# Tuning a minibinder against a MarR family regulator

A methionine sits on a helix in the middle of this binding site, its flexible, greasy side chain offering a surface for a partner to lean on. It belongs to the target, a MarR family DNA-binding transcriptional regulator from Eubacteriales. The starting binder was a 74-residue miniprotein with four helices.

Target sequence: MADIQDDRKLEETITRELFTSFSNVRKLMGKVHSNRVLHPAEFMMLGAIHHGGGKCGEDKGEDCAPGVSISELCKRAHSTKSATSKMLKGLEEKDYIKRITDTRDRRVVYITLTETGNEIIQDSTKRIHEFMEKTIQKMGEEEARNLIHTLNRLYDAMQEVTKESDESSTL

Starting binder: QRETYLEEVVKKGSSKERLYVLFYIFQGLFYIEDVKKSDNPSEEDKVYAEFLENFFKDQGAAFIVALLIILIRR

Predicted structure:
Amino acid sequence: MADIQDDRKLEETITRELFTSFSNVRKLMGKVHSNRVLHPAEFMMLGAIHHGGGKCGEDKGEDCAPGVSISELCKRAHSTKSATSKMLKGLEEKDYIKRITDTRDRRVVYITLTETGNEIIQDSTKRIHEFMEKTIQKMGEEEARNLIHTLNRLYDAMQEVTKESDESSTL
Amino acid sequence: QRETYLEEVVKKGSSKERLYVLFYIFQGLFYIEDVKKSDNPSEEDKVYAEFLENFFKDQGAAFIVALLIILIRR
Repeated sequence: MADIQDDRKLEETITRELFTSFSNVRKLMGKVHSNRVLHPAEFMMLGAIHHGGGKCGEDKGEDCAPGVSISELCKRAHSTKSATSKMLKGLEEKDYIKRITDTRDRRVVYITLTETGNEIIQDSTKRIHEFMEKTIQKMGEEEARNLIHTLNRLYDAMQEVTKESDESSTL
Repeated sequence: QRETYLEEVVKKGSSKERLYVLFYIFQGLFYIEDVKKSDNPSEEDKVYAEFLENFFKDQGAAFIVALLIILIRR
């Protein structure tokens, strides 16, 4: 007699089917990569540096920092100094970032993107844009709008589950 | 409490930046799982996966949903 192997009692859950669908999508998205596409960890670190450095842009006053300090970067990345330093070493070896000494206090070191770092961000984002545009075109407008509607419903449901956020929001 | 990079992107990011971050959160979550299941991850994989786990702080899926909603709303 067969054991209790009952696929019908193993729950055909929406959650499992959703995970399978995401996994399949993820495998296809992995093929967007090329030799010049940033790894997710690299992108997140470079993004945190970009947002932390050059806040004033070209119109900055002379007191604007030329980049982001390692301490500030750890806060923005929610990461330890050890992990941050290891990542920065690797990114510097790839010429994506550089270190800049504070002109008023040479003991202070800032991190900023190099031209190569900015270029790899642009190349990666261009490939992602092209992939997404072609994907939406293949889906067609009607199906894309259906997905949007379903995602809005998902958001509303999650919001109901997490009512704690509303009570703490002073936003 | 201090605003993280992901919180800043959700709140203040451009539409382009939100799209790129969304893509990379999605890829990063699966990368973390791939590294955990690997029999022999490289030192780079260990560093990158640890960084991303800290960076997302168990909120990666929530950021994905938030960014998707923001990007598709008009």

Every structure and change in binding described here was computed, and none was measured.

That methionine, the target's M44, began in contact with the binder's I25, F55 and F56. In each round, a script made substitutions in the baseline, meaning the best design so far. All substitutions are in the binder.

## Round 1: I72→A

I72→A was expected to leave the complex about as strong as before. Near the binder's C-terminus, I72 had rested against the target's I148 and L151, while alanine made no lasting contact. This hydrophobic touch at the edge seemed dispensable, and the starting design remained the baseline.

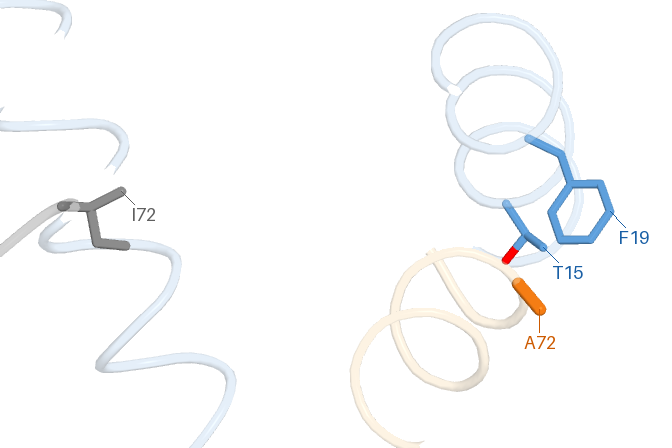
I72→A near target T15 and F19, with the old binder overlaid on the new pose, the old side chain gray, the new one orange and target residues blue. Here and below, any dashes link polar atoms that lie close in one sampled model; the text counts only contacts that most of the models share.

## Round 2: Y5→T/E17→H/Y48→I

This variant's predicted engagement with the target fell sharply, and it was dropped. Binder Y5 had lain against target G47, A48 and H51, and binder E17 had hydrogen-bonded to that histidine. Binder Y48 had nestled among target H39, A41, E42 and M87, hydrogen-bonding to E42 and K94. Losing two aromatic rings could be costly, but the variant had no reliable pose, and blame could not be divided.

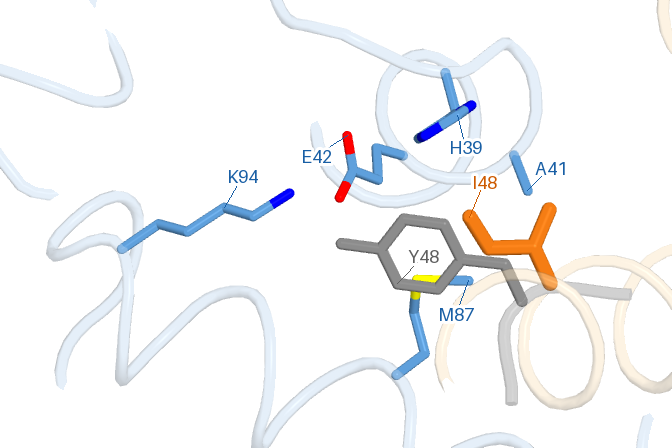
Y48→I with target H39, A41, E42, M87 and K94.

## Round 3: I69→Y

Carrying I69→Y, the binder was predicted to bind about as well as the baseline, which stayed. On helix 4, isoleucine had touched the target's L151, N152 and Y155. Tyrosine kept only Y155, so the larger ring found no extra surface.

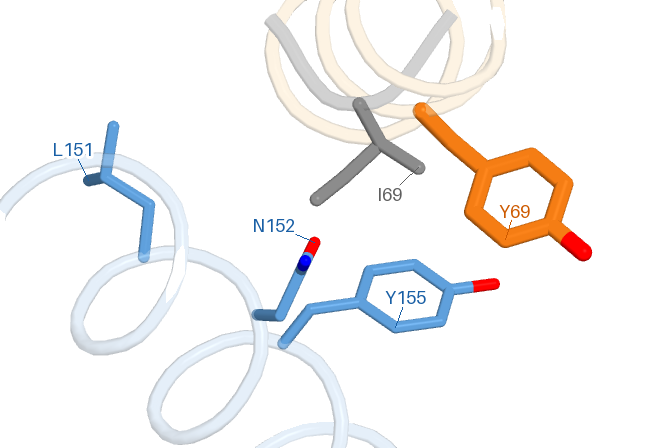
I69→Y with target L151, N152 and Y155.

## Round 4: R2→E/I25→A/I69→L

These substitutions were expected to make little difference, and were not kept. Binder R2 had no regular partner, and glutamate put a like charge near target E72. Binder A25 only grazed the target's M44, which isoleucine had pressed against, and L69 retained just target Y155. The contacts looked poorer and did not explain the level result.

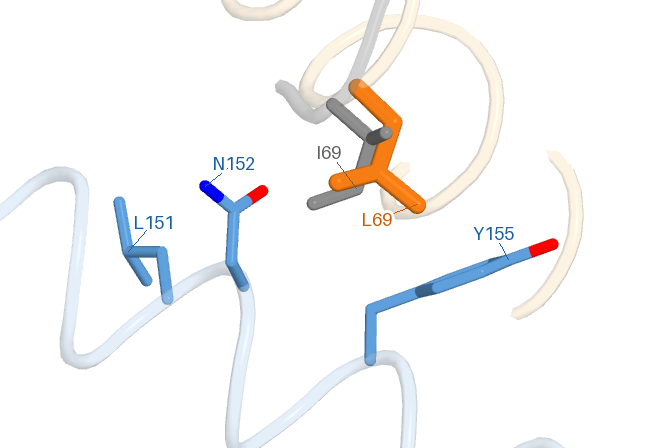
I69→L with target L151, N152 and Y155.

## Round 5: T4→S/F26→Y/F55→M

Engagement likely held steady in this variant, so the baseline stood. Binder S4 settled against target H78, which threonine had only brushed. On helix 2, F26 had covered the target's F22, V25, R26 and M29; tyrosine kept the last two and hydrogen-bonded to the F22 backbone. Binder M55 met target M44 and A77 as phenylalanine had, suggesting that a flexible hydrophobic chain could replace the ring.

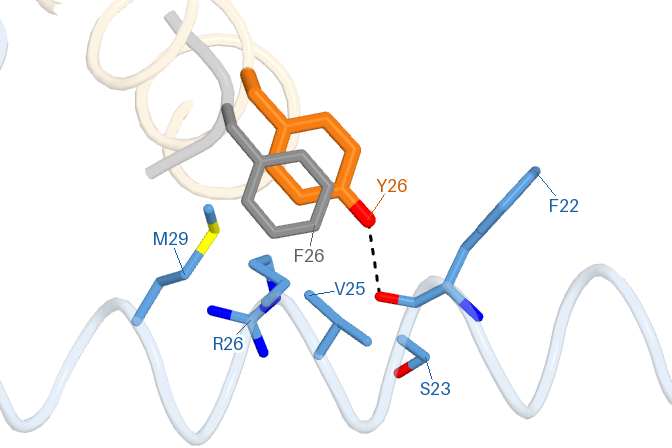
F26→Y with target F22, S23, V25, R26 and M29.

## Round 6: N54→Q

With N54→Q, the binder improved in predicted binding. On helix 3, asparagine had only skimmed the target's A77, H78 and S79. Glutamine lay against S79 and made hydrogen bonds involving the backbone at H78 and T80.

Glutamine carries the same amide on a chain one carbon longer. That reach probably brought it to the target loop, where backbone groups offer polar partners. Q54 became part of the baseline.

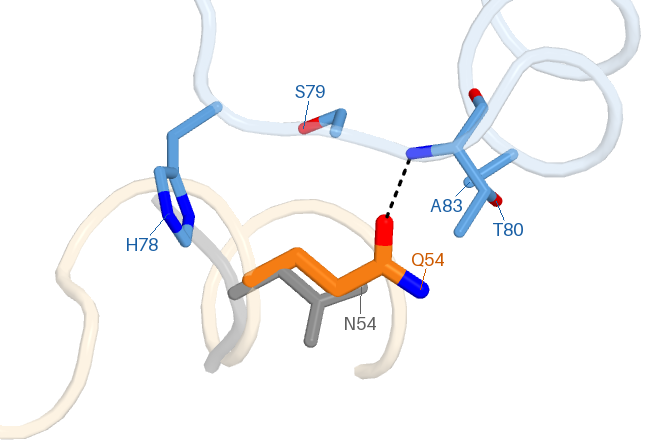
N54→Q with target H78, S79, T80 and A83.

## Round 7: I69→V

I69→V was expected to leave binding essentially unchanged, and was not adopted. Like tyrosine and leucine, valine kept the target's Y155 and gave up L151 and N152. Side-chain size seemed to matter little here.

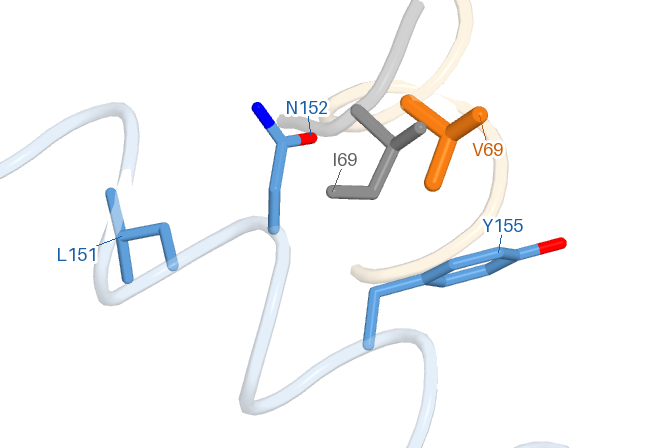
I69→V with target L151, N152 and Y155.

## Round 8: F51→I

The F51→I variant's modelled engagement dropped steeply, and it was discarded. From helix 3, phenylalanine had filled a pocket lined by the target's A41, M45, A77, S79 and M87. Isoleucine kept both methionines and touched A83, but lost the rest. Binder E44 and Y48 also lost their bonds to target K94.

Being hydrophobic was evidently not enough. A short, branched chain probably could not span the pocket as the flat ring had.

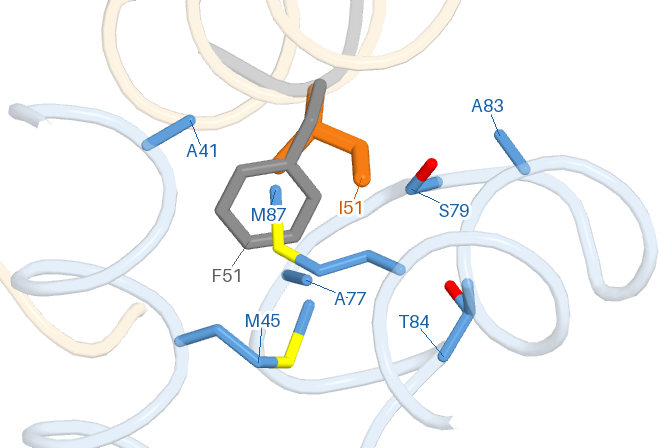
F51→I with target A41, M45, A77, S79, A83, T84 and M87.

## Round 9: E50→R

Carrying E50→R, the binder was impaired in predicted binding, so glutamate stayed. This helix 3 residue had formed a salt bridge with the target's K86. Arginine put a positive charge beside that lysine, most likely turning attraction into repulsion.

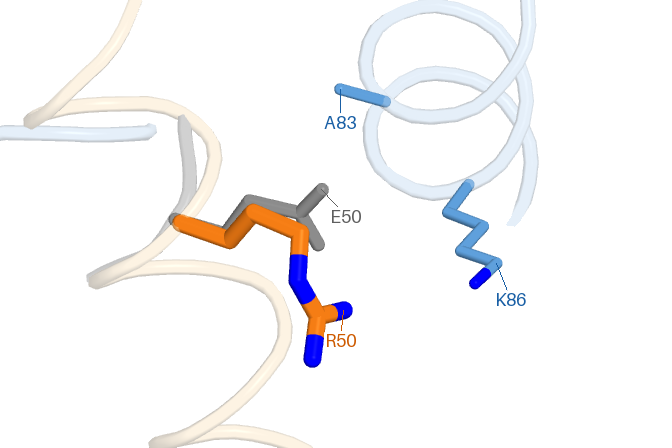
E50→R with target A83 and K86.

## Round 10: E8→Q/F23→T/F51→V

This combination was expected to weaken the complex greatly, and was rejected. No dependable pose emerged. Binder E8 had formed a salt bridge with target R76, which neutral glutamine could not reproduce, and binder F23 had leaned on target M29, V32 and I128. Valine at binder position 51 was smaller still than isoleucine, making it a plausible culprit, though its share was not isolated.

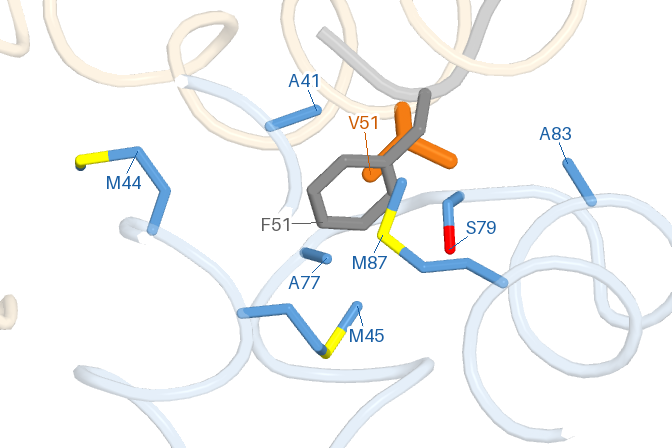
F51→V with target A41, M44, M45, A77, S79, A83 and M87.

## Round 11: Y5→F/F55→M/I69→K

This variant's engagement likely intensified, and all three substitutions joined Q54 in the baseline. On helix 1, F5 kept tyrosine's contacts with target G47, A48 and H51 and the backbone hydrogen bond to R76. It also reached the target's M44, as did neighboring binder L6. Binder M55 still met target M44 and A77, while K69 retained only target Y155.

Removing the hydroxyl may have let the ring settle closer to the greasy methionine. Earlier substitutions at binder positions 55 and 69 had come with little change, which fits that reading, but Y5→F was never tested alone.

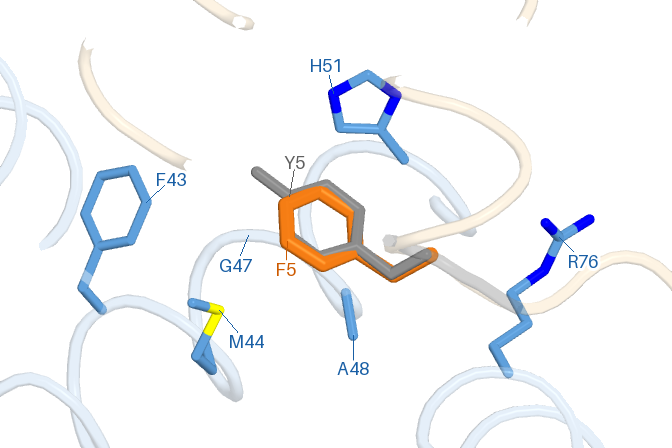
Y5→F with target F43, M44, G47, A48, H51 and R76.

## Round 12: Q1→G

With Q1→G, predicted binding was much the same, and the baseline stayed. Neither residue at the binder's N-terminal tip made lasting contact with the target, so there was apparently little to lose.

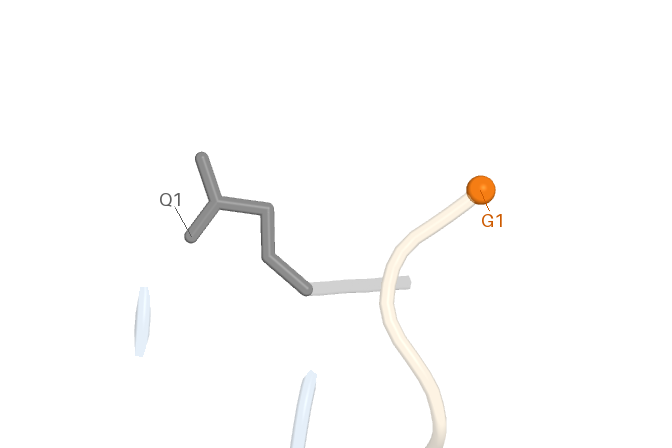
Q1→G, with the old binder overlaid on the new pose and no target residue close enough to draw.

## Round 13: R2→M/Y24→F/Y31→H

These substitutions were expected to leave the complex about as stable, and were not carried forward. Binder M2 lay against target E72 and R76, where arginine had only grazed E72. Binder F24 kept target P40, F43 and I128 and added V37, but lost H33, L38 and H39, including tyrosine's hydrogen bond to the L38 backbone. Binder H31 kept tyrosine's contact with target H39 and added a hydrogen bond. Gains and losses may have cancelled.

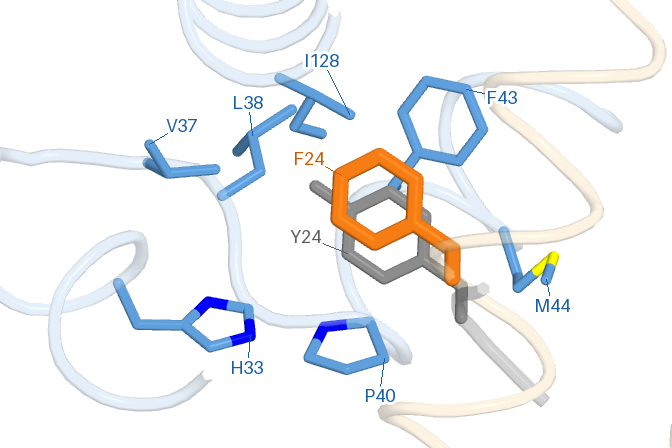
Y24→F with target H33, V37, L38, P40, F43, M44 and I128.

## Round 14: F30→V/Q54→Y/R74→N

Engagement likely faded in this variant, which was set aside. Binder F30 had covered the target's F22, S23 and R26, while valine reached only R26. Binder Y54 still touched target S79 and T80 but lacked glutamine's hydrogen bonds to them. Neither residue at binder position 74 had a steady partner. Both the lost ring and the lost amide were plausible causes.

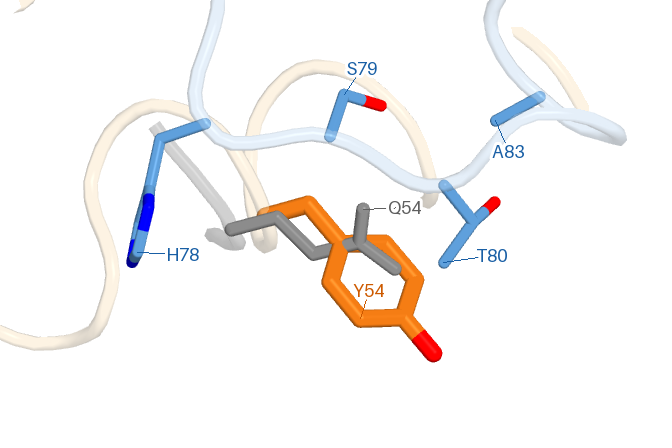
Q54→Y with target H78, S79, T80 and A83.

## Round 15: F23→Y/F51→M/I72→V

Carrying these substitutions, the binder was predicted to bind less well, and the baseline held. Binder Y23 preserved the contacts with target M29 and I128, and V72 traded target L151 for I148. Binder M51 kept only M45 and S79 of the target pocket, and the salt bridge from binder E50 to target K86 disappeared. An underfilled pocket was again the likeliest explanation, although the other substitutions could have contributed.

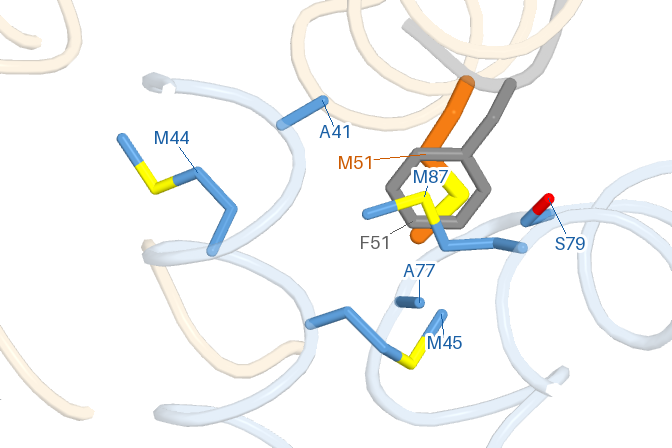
F51→M with target A41, M44, M45, A77, S79 and M87.

## Round 16: T4→R/L6→K/K69→A

This trio was expected to weaken the complex severely, and was dropped. The variant had no trustworthy pose. Binder T4 had skimmed target K75, R76 and H78, so arginine may have met repulsion there. L6→K put a charge where leucine had touched the target's hydrophobic M44, and K69→A shortened the chain that had met target Y155. The new charges seemed the stronger suspects, but neither was tested alone.

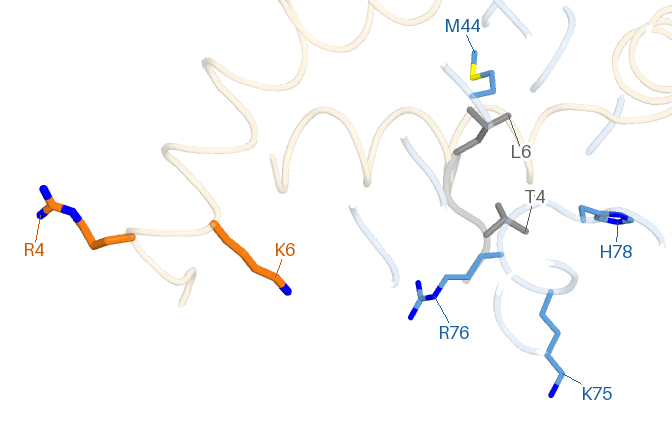
T4→R/L6→K with target M44, K75, R76 and H78, the variant overlaid on the earlier design's pose.

## Round 17: F26→I

The F26→I variant's engagement likely remained steady, and phenylalanine stayed. The ring had touched the target's F22, R26 and M29, whereas isoleucine made no lasting contact. The same swap had been costly at binder position 51, so a ring's contacts alone were a poor guide to its importance.

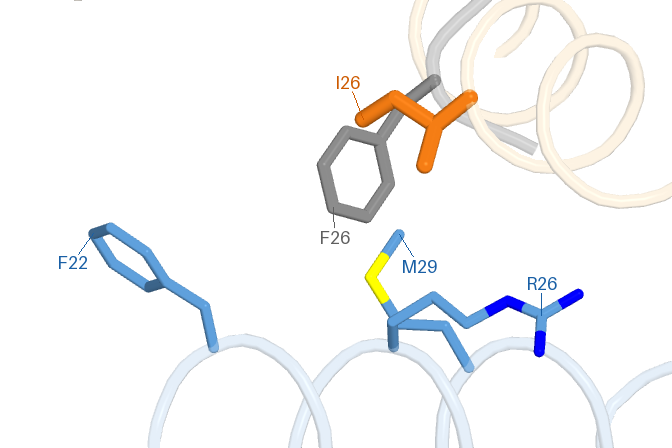
F26→I with target F22, R26 and M29.

## Round 18: Y20→L/D34→W/V65→H

With these substitutions, predicted binding hardly moved, and they were not kept. Binder Y20 had touched target T125 and H129; leucine kept T125 and picked up F43 and I128. D34→W removed a salt bridge to target R26 with no replacement. Binder H65, like valine, only grazed target Y155. Leucine's hydrophobic contacts may have offset the lost bridge, or that bridge may have mattered little.

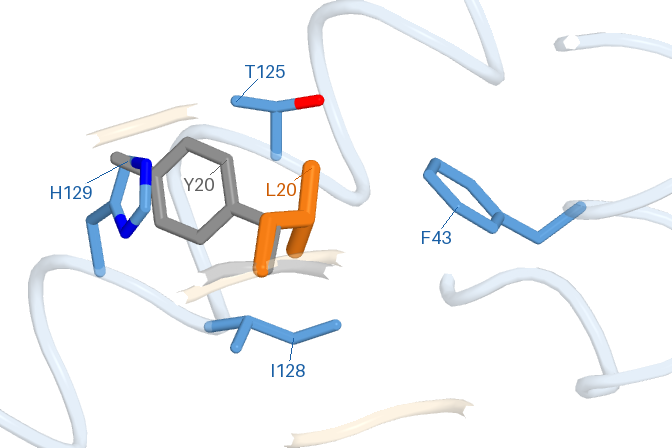
Y20→L with target F43, T125, I128 and H129.

## The best design

The best design came from round 11 and carried Y5→F/N54→Q/F55→M/I69→K. It was predicted to bind far better than the starting design, with a confidently modelled interface.

Final binder: QRETFLEEVVKKGSSKERLYVLFYIFQGLFYIEDVKKSDNPSEEDKVYAEFLEQMFKDQGAAFIVALLKILIRR

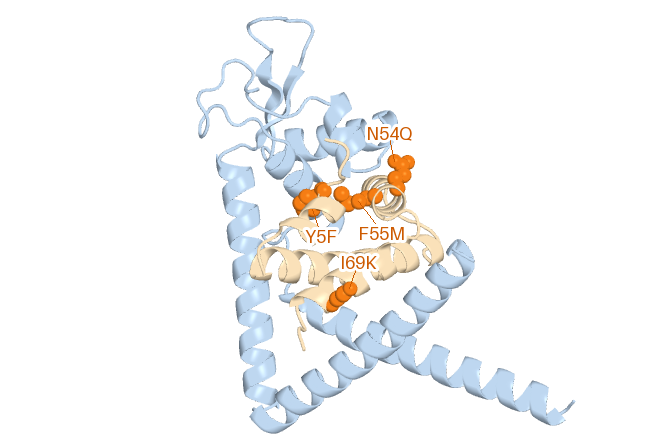
The final complex, with the target pale blue, the binder pale orange and side chains that differ from the start as orange spheres.

## What this target wants

The predictions favor a binder anchored by helix 3. Position 51 wants phenylalanine in the pocket around target M45 and M87; every variant with isoleucine, valine or methionine there fared worse. Position 54 favors glutamine, whose amide reaches the target loop around S79 and T80, and position 50 favors an acid opposite target K86.

Around the target's M44, the predictions favor hydrophobic side chains: phenylalanine at binder position 5, leucine at 6, and methionine or phenylalanine at 55. That evidence came from grouped substitutions, as did the case for keeping binder E8, E17, F23, F30 and Y48. Binder positions 1, 26, 69 and 72 look more forgiving.

The changes to avoid are a smaller side chain at binder position 51, a positive charge facing target K86 and, less certainly, positive charges at binder positions 4 and 6.